Side-chain edits in a nanobody designed against aspartate racemase

The target is aspartate racemase from Candidatus Woesearchaeota: MRMNSQPKLGILGGIGPISTAYLYVALVTGLQKRGYGMDNTTYPQIIVNSIPAPELVGTRVDKEQRRPYALGLKQLDAMGVDHITMACNTIHCYLDELREHVSAPIVDLPAAVEGELRSIGSTRPGLLGTAMTVQSGLYRFEGMQPVEPSAEDLGVLGEVIVAYNAGQCGPLHQAGFVRVVDGLRERGADSMVFGCTELAMLGRDLMRDRVPKVDTLDVLAEATLRDMGYASSPAS

The starting nanobody, numbered sequentially rather than by an antibody scheme, is: EVQLVESGGGVVQPGGSLRLSCVASRITVSTSWMAWYRQTPGNQRDWLATIFTSGSTLYADSVKGRFTVSRDNAKNTVYLQMNSLRPEDTALYYCRDINSNYWGQGTLVTVSS

The two are predicted to dock like this:
Amino acid sequence: MRMNSQPKLGILGGIGPISTAYLYVALVTGLQKRGYGMDNTTYPQIIVNSIPAPELVGTRVDKEQRRPYALGLKQLDAMGVDHITMACNTIHCYLDELREHVSAPIVDLPAAVEGELRSIGSTRPGLLGTAMTVQSGLYRFEGMQPVEPSAEDLGVLGEVIVAYNAGQCGPLHQAGFVRVVDGLRERGADSMVFGCTELAMLGRDLMRDRVPKVDTLDVLAEATLRDMGYASSPAS
Amino acid sequence: EVQLVESGGGVVQPGGSLRLSCVASRITVSTSWMAWYRQTPGNQRDWLATIFTSGSTLYADSVKGRFTVSRDNAKNTVYLQMNSLRPEDTALYYCRDINSNYWGQGTLVTVSS
Repeated sequence: MRMNSQPKLGILGGIGPISTAYLYVALVTGLQKRGYGMDNTTYPQIIVNSIPAPELVGTRVDKEQRRPYALGLKQLDAMGVDHITMACNTIHCYLDELREHVSAPIVDLPAAVEGELRSIGSTRPGLLGTAMTVQSGLYRFEGMQPVEPSAEDLGVLGEVIVAYNAGQCGPLHQAGFVRVVDGLRERGADSMVFGCTELAMLGRDLMRDRVPKVDTLDVLAEATLRDMGYASSPAS
Repeated sequence: EVQLVESGGGVVQPGGSLRLSCVASRITVSTSWMAWYRQTPGNQRDWLATIFTSGSTLYADSVKGRFTVSRDNAKNTVYLQMNSLRPEDTALYYCRDINSNYWGQGTLVTVSS
């Protein structure tokens, strides 16, 4: 039974919950730009499954650690969603495996990020994310030369992310974040890819640099709406 | 201005151990991100280890399991405990306050039989 004629969307969230909230707002904002929301009944039904799953840390996550994510996807699929979107960069390292658990299509975030980078003409994207996101090669695309943080600077970003999530991100952490960004620019980054919600939020607040910013959750929201059959926003 | 003074270097046989000290002034090591590096002649400085304000530590793969960074807040000092030393660990060792980007003058470690 459908609430209206719109596609039903499932969001796998909780990884972490703030990025889930951000993605929801980005989706709604994207719909509003397309003329939806004059009346609340025009929104698609959106089901948020915000699961209490462990964080994806380190360079590998074993099968038992991944099981809650597969369960969360099965729960969404059982509700008859037409599309699934996952509010986490790192989980997309396992996209092919996770697709095996559901019949609904899962939005392909890496493919969407590649498309966005090509559309803005970026050939040297600076990557800001967790060690797993960066070192796994999730955002290494044919014909591009990504500018990746050193192991030392990935450690700095990890410390910043932990402090941000604990509500303890102060001037030291902010300066550390800015120094990593500046280092990527000095090494020739022509755009900045935020592969972590915490870093994207800091980037909005702290970066004054004029290179294009590619917020992967904004890209995900637009890719999700496109996959659901909504028209692209009018040209700026 | 920040001053960092490294000490504890010397000559040691392969397999031996040394503990380096970095005494800081005009900064507080417990509220700074402190790191150790080393440099051989004609090469760039190589990052070795970082200790964050949270107490978390991070190590380069080349020294993980052999070197340990720590601090003593009462003495405003950062340490590098180096175990299982190898001839390729011979270098000038520096500490750095990442925040101020200040480097000490270094302390020489020589690993030779």

All structures and binding outcomes described here are computed predictions, not measurements.

The first mutant has asparagine in place of Trp33 in the nanobody's CDR1 and tyrosine in place of Leu58 in CDR2. Trp33 rests against target residues Val156, Glu159, Leu172, His173 and Gly176, while Leu58 only grazes Ala151, Glu152 and Gly155. The modelled interface deteriorates sharply, and the starting design remains the baseline. No reliable binding mode emerges, possibly because the broad indole ring is lost, although the edits are not separated.

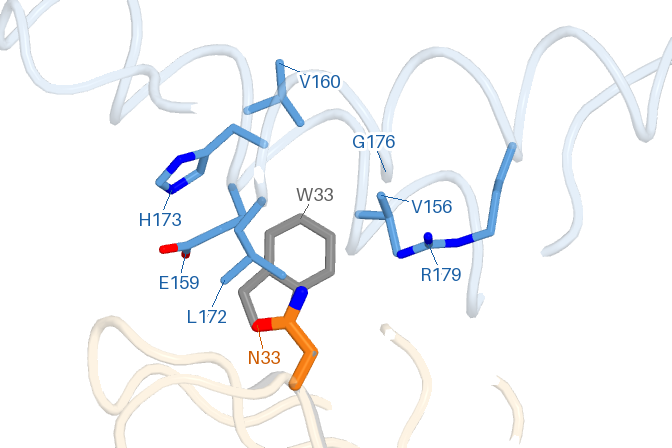
Asparagine (orange) in place of Trp33 (gray), overlaid on the baseline pose, with target residues including Val156, Leu172 and His173 in blue. Here and below, any dashes link polar atoms that lie close in one sampled model; the text counts only contacts that most of the models share.

The second mutant combines tyrosine in place of Trp33 with arginine in place of Phe52, a CDR2 residue lying against the target's Gly155, Val156 and Glu159. Predicted affinity is far lower. The nanobody cannot be placed with confidence, perhaps because both rings covering Val156 and Glu159 change at once.

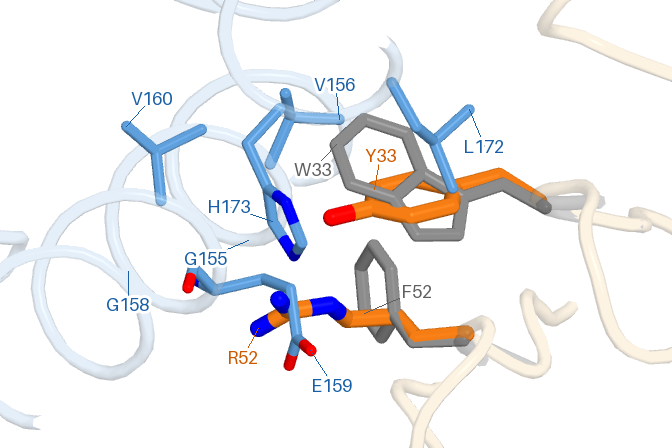
Tyrosine in place of Trp33 and arginine in place of Phe52, overlaid on the baseline pose near target Val156 and Glu159.

Tyrosine in place of Trp33 is next paired with methionine in place of Ile98, a CDR3 residue that just reaches target Glu152 and Arg179. This mutant is far inferior by the score. Its placement is also uncertain, suggesting that a smaller aromatic ring cannot stand in for tryptophan, though methionine may contribute.

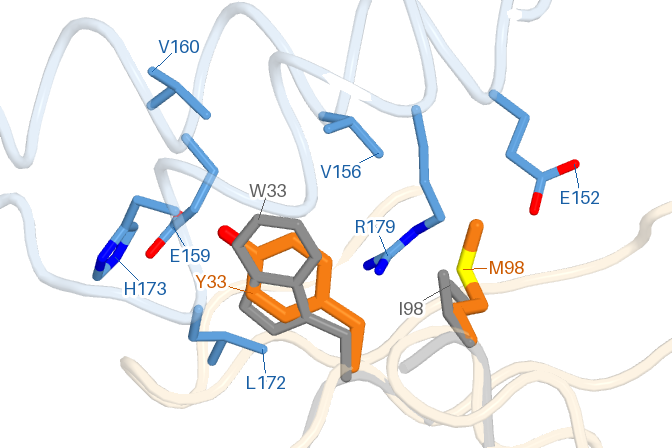
Tyrosine in place of Trp33 and methionine in place of Ile98, overlaid on the baseline pose near target Glu152, Val156 and Arg179.

Tryptophan in place of Ile98 alters the same light contact with Glu152 and Arg179, this time alone. The modelled interface improves, and the mutant becomes the baseline. Trp98 lies against target Val156, Gly176 and Arg179 and forms a backbone hydrogen bond with Arg179, while the nanobody's Leu58 settles onto target Gly155. The larger side chain probably fills space that isoleucine leaves open.

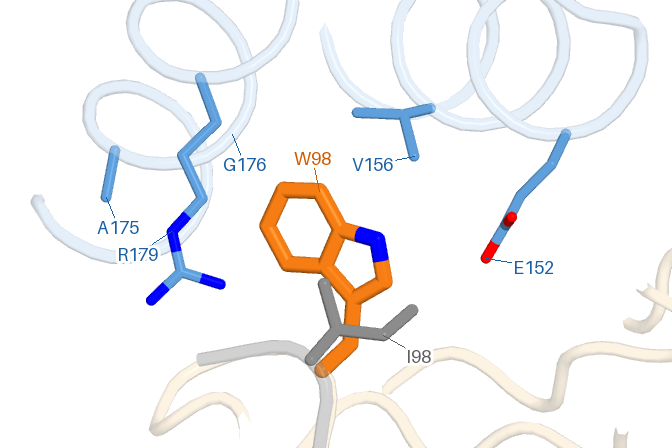
Tryptophan in place of Ile98, with target Val156, Gly176 and Arg179.

On this baseline, isoleucine in place of Phe52 accompanies arginine in place of Ser56. Phe52 here covers target Val156 and Glu159, and Ser56, also in CDR2, brushes Glu159. The pair is expected to reduce affinity greatly and is not retained. No dependable pose results; a branched side chain may fit poorly where the flat ring sat, or arginine may crowd its surroundings.

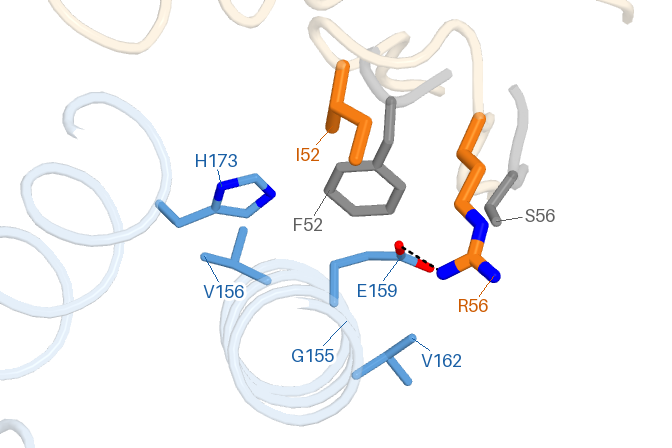
Isoleucine in place of Phe52 and arginine in place of Ser56, with target Gly155, Val156 and Glu159.

Aspartate in place of Trp33 is a single edit to the residue spanning target Val156, Glu159, Leu172, His173 and Gly176. Predicted affinity is much lower, so tryptophan stays. The complex has no well-defined arrangement, plausibly because aspartate removes a large nonpolar surface and brings negative charge toward Glu159.

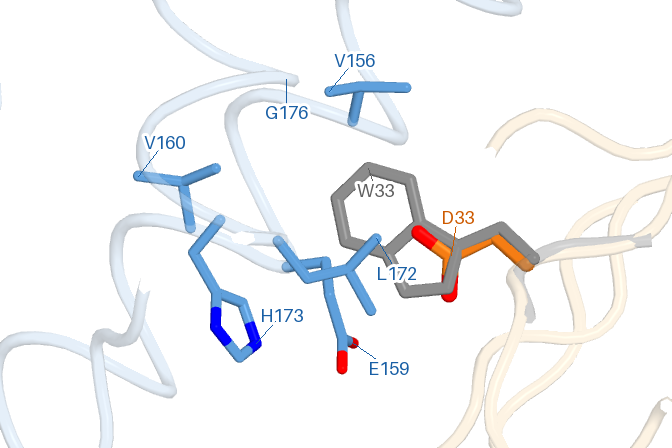
Aspartate in place of Trp33, overlaid on the baseline pose among target Val156, Glu159, Leu172 and His173.

With asparagine in place of Phe52, the other ring over target Val156 and Glu159 is edited alone. The modelled interface deteriorates severely, and the baseline stands. The nanobody's position becomes uncertain, which suggests that a small polar amide cannot supply the packing of a phenyl ring.

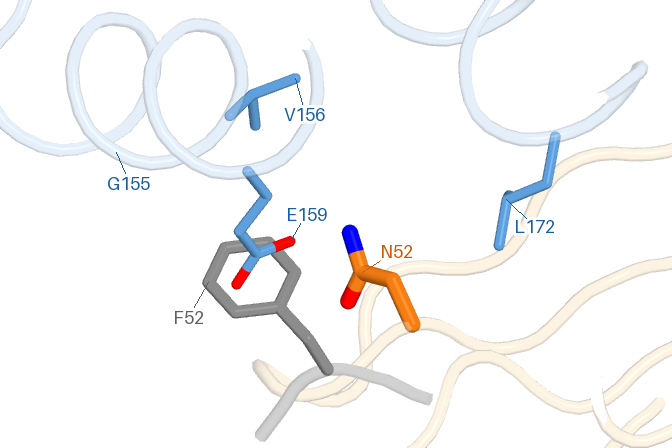
Asparagine in place of Phe52, with target Gly155, Val156 and Glu159.

The next mutant carries lysine in place of Ser54, a CDR2 residue hydrogen-bonded to target Glu159. It is inferior by the score and is set aside. Lysine bonds to target Gln168 instead, and the nanobody's Trp33 loses contact with Gly176. Despite its complementary charge, lysine seems too long to engage Glu159 from this position.

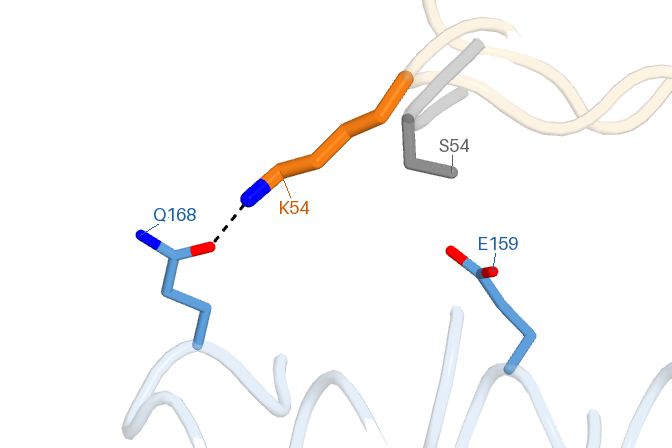
Lysine in place of Ser54, with target Glu159 and Gln168.

Aspartate in place of Ser54 exchanges the same partner of Glu159 for a short acidic side chain. Predicted affinity is far lower, and serine is kept. Asp54 sits close to the like-charged Glu159, the pose shifts, and the nanobody's Trp33 and Leu58 lose their respective contacts with target Gly176 and Gly155. Electrostatic repulsion is the likely cause.

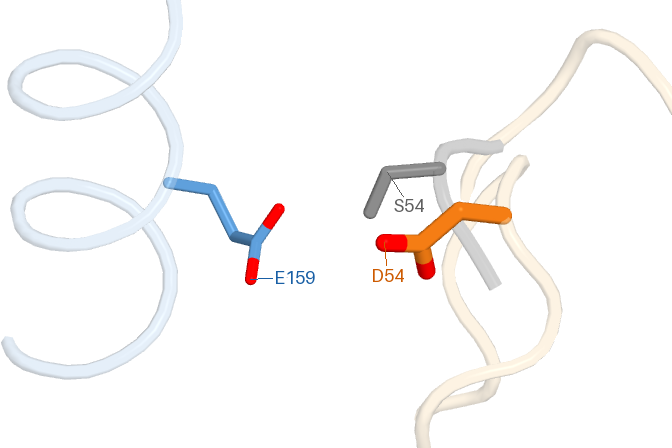
Aspartate in place of Ser54, with target Glu159.

Another mutant has tyrosine in place of both Thr31 and Trp98. Thr31, in CDR1, skims target Leu172; Trp98 contacts Val156, Gly176 and Arg179. Together the edits are expected to enhance affinity, and both enter the baseline. Tyr98 rests against target Glu152, Val156 and Arg179, keeps the backbone bond to Arg179 and adds a hydrogen bond to Asp153. Further along CDR3, Asn99 moves from target Leu172 to Ala175, Ser100 gains a backbone hydrogen bond with Arg179, and Asn101 also bonds to that arginine. Tyr31 still only skims Leu172, so the contacts point toward the CDR3 network, but neither edit is tested alone.

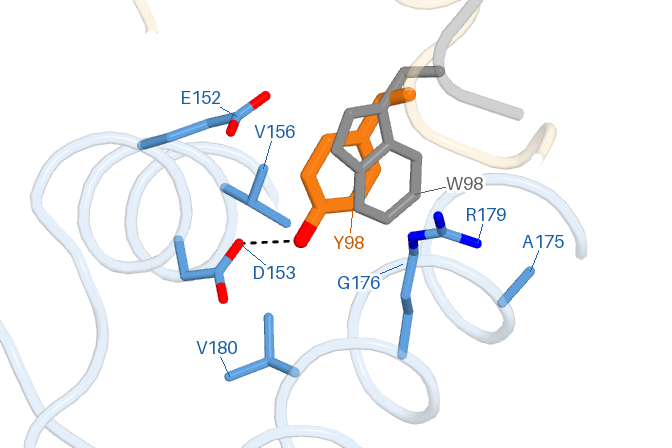
Tyrosine in place of Trp98, with target Glu152, Asp153, Val156 and Arg179.

Isoleucine in place of Tyr98 returns the starting residue to a site now engaging target Glu152, Asp153, Val156 and Arg179. The modelled interface deteriorates greatly, so tyrosine remains. Isoleucine makes only glancing contact with Glu152 and Arg179. In the nanobody, Asn99 returns to target Leu172, Ser100 loses its backbone bond, and Arg96 no longer lies near target Arg179. Tyr98 therefore appears both to grip the target and to position its own loop.

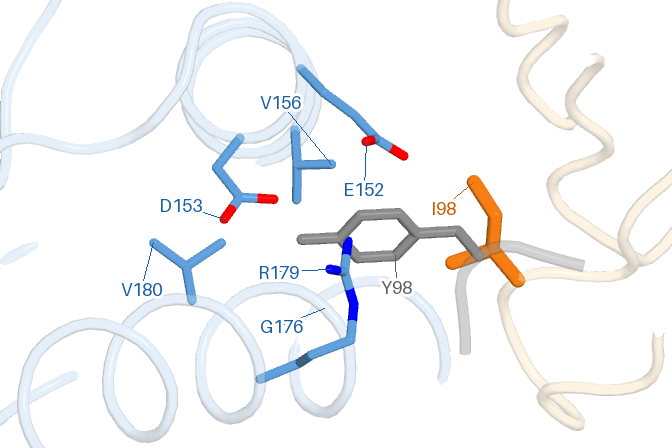
Isoleucine in place of Tyr98, with target Glu152, Asp153 and Arg179.

Glutamine in place of Leu58 changes the side chain resting on target Gly155. By the score, this mutant is far inferior to the baseline, which is retained. Glutamine still touches Gly155, but the nanobody's Thr53 and Asn99 lose their packing against target Leu172 and Ala175, respectively, and Ser100 loses its backbone bond to Arg179. A nonpolar side chain may suit this spot better, though the local contacts do not explain so large an effect.

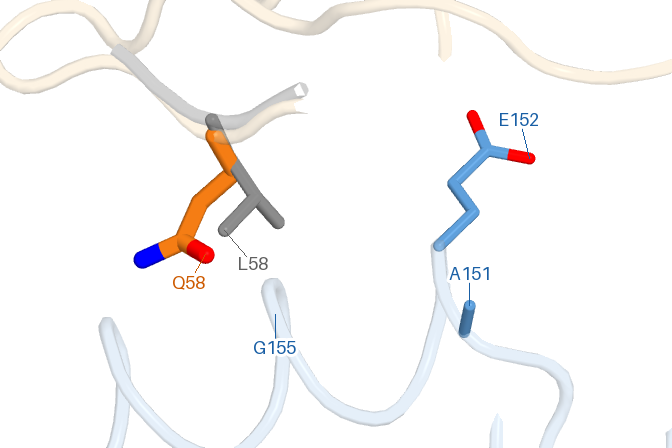
Glutamine in place of Leu58, with target Ala151, Glu152 and Gly155.

Glycine in place of Phe52 removes the side chain over target Val156 and Glu159. The edit is expected to reduce affinity sharply and is not carried forward. No trustworthy binding mode is found, as with the other replacements here, consistent with a need for the phenyl ring.

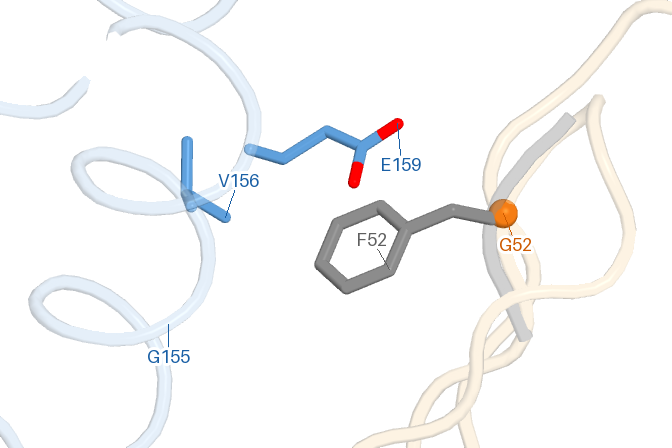
Glycine in place of Phe52, overlaid on the baseline pose beside target Gly155, Val156 and Glu159.

Threonine in place of Arg96 is then combined with isoleucine in place of Tyr98. Arg96, in CDR3, sits near the target's like-charged Arg179, while Tyr98 engages Glu152, Asp153, Val156 and Arg179. Predicted affinity is lower, leaving the baseline unchanged. Thr96 makes no steady contact, and Ile98 keeps only the backbone bond to Arg179. The nanobody's Asn99, Ser100 and Asn101 lose their contacts with Ala175 and Arg179, although Phe52 regains target Gly155. The decline is milder than with isoleucine alone, perhaps because threonine removes a positive charge from the vicinity of Arg179.

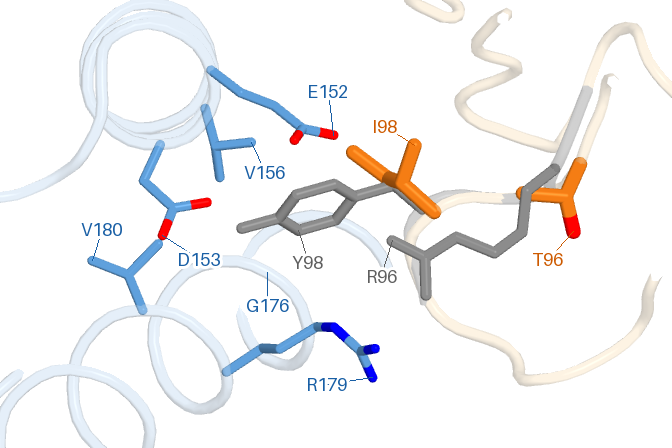
Threonine in place of Arg96 and isoleucine in place of Tyr98, with target Glu152, Asp153 and Arg179.

Aspartate in place of Trp33 together with glutamine in place of Tyr98 edits two rings that share target Val156 and reach Leu172 and Arg179, respectively. The modelled interface deteriorates drastically, and neither edit is kept. The nanobody has no reliable placement. Asp33 alone has a similar effect on an earlier baseline, so the part played by glutamine is unknown.

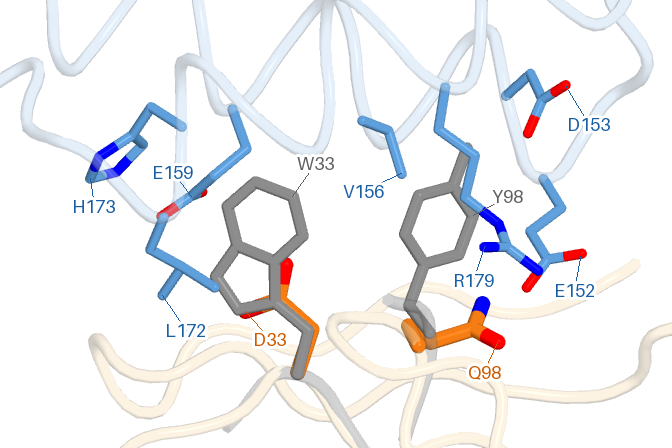
Aspartate in place of Trp33 and glutamine in place of Tyr98, overlaid on the baseline pose near target Val156, Leu172 and Arg179.

The best design overall has tyrosine in place of both Thr31 and Ile98. It is far superior to the start by the score, and its interface is predicted with confidence.

Its sequence is: EVQLVESGGGVVQPGGSLRLSCVASRITVSYSWMAWYRQTPGNQRDWLATIFTSGSTLYADSVKGRFTVSRDNAKNTVYLQMNSLRPEDTALYYCRDYNSNYWGQGTLVTVSS

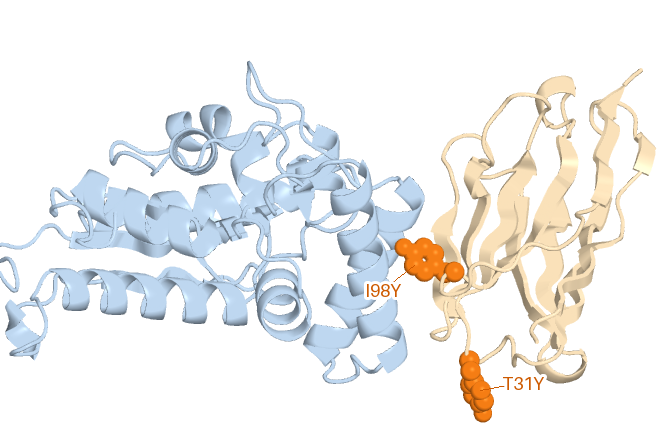
The whole final complex, with the target pale blue, the nanobody pale orange, and its Tyr31 and Tyr98 side chains as orange spheres.

On this helical surface, the predictions favor a binder that surrounds target Val156 with aromatic rings. Trp33 extends to the target's Leu172 and His173, and Phe52 covers its Glu159. At binder position 98, tryptophan and tyrosine both surpass isoleucine, with tyrosine also bonding to target Asp153 while neighboring CDR3 residues engage Arg179. Around this core, the models prefer a short, neutral hydrogen-bond donor at position 54 and nonpolar leucine over glutamine at 58. The framework residues Tyr37 and Trp47 contact target Glu152 but remain untested, and the separate value of Tyr31 is unresolved. The predictions argue against replacing Trp33 or Phe52 with small or polar residues, and against either an acid or a long lysine at position 54, opposite target Glu159.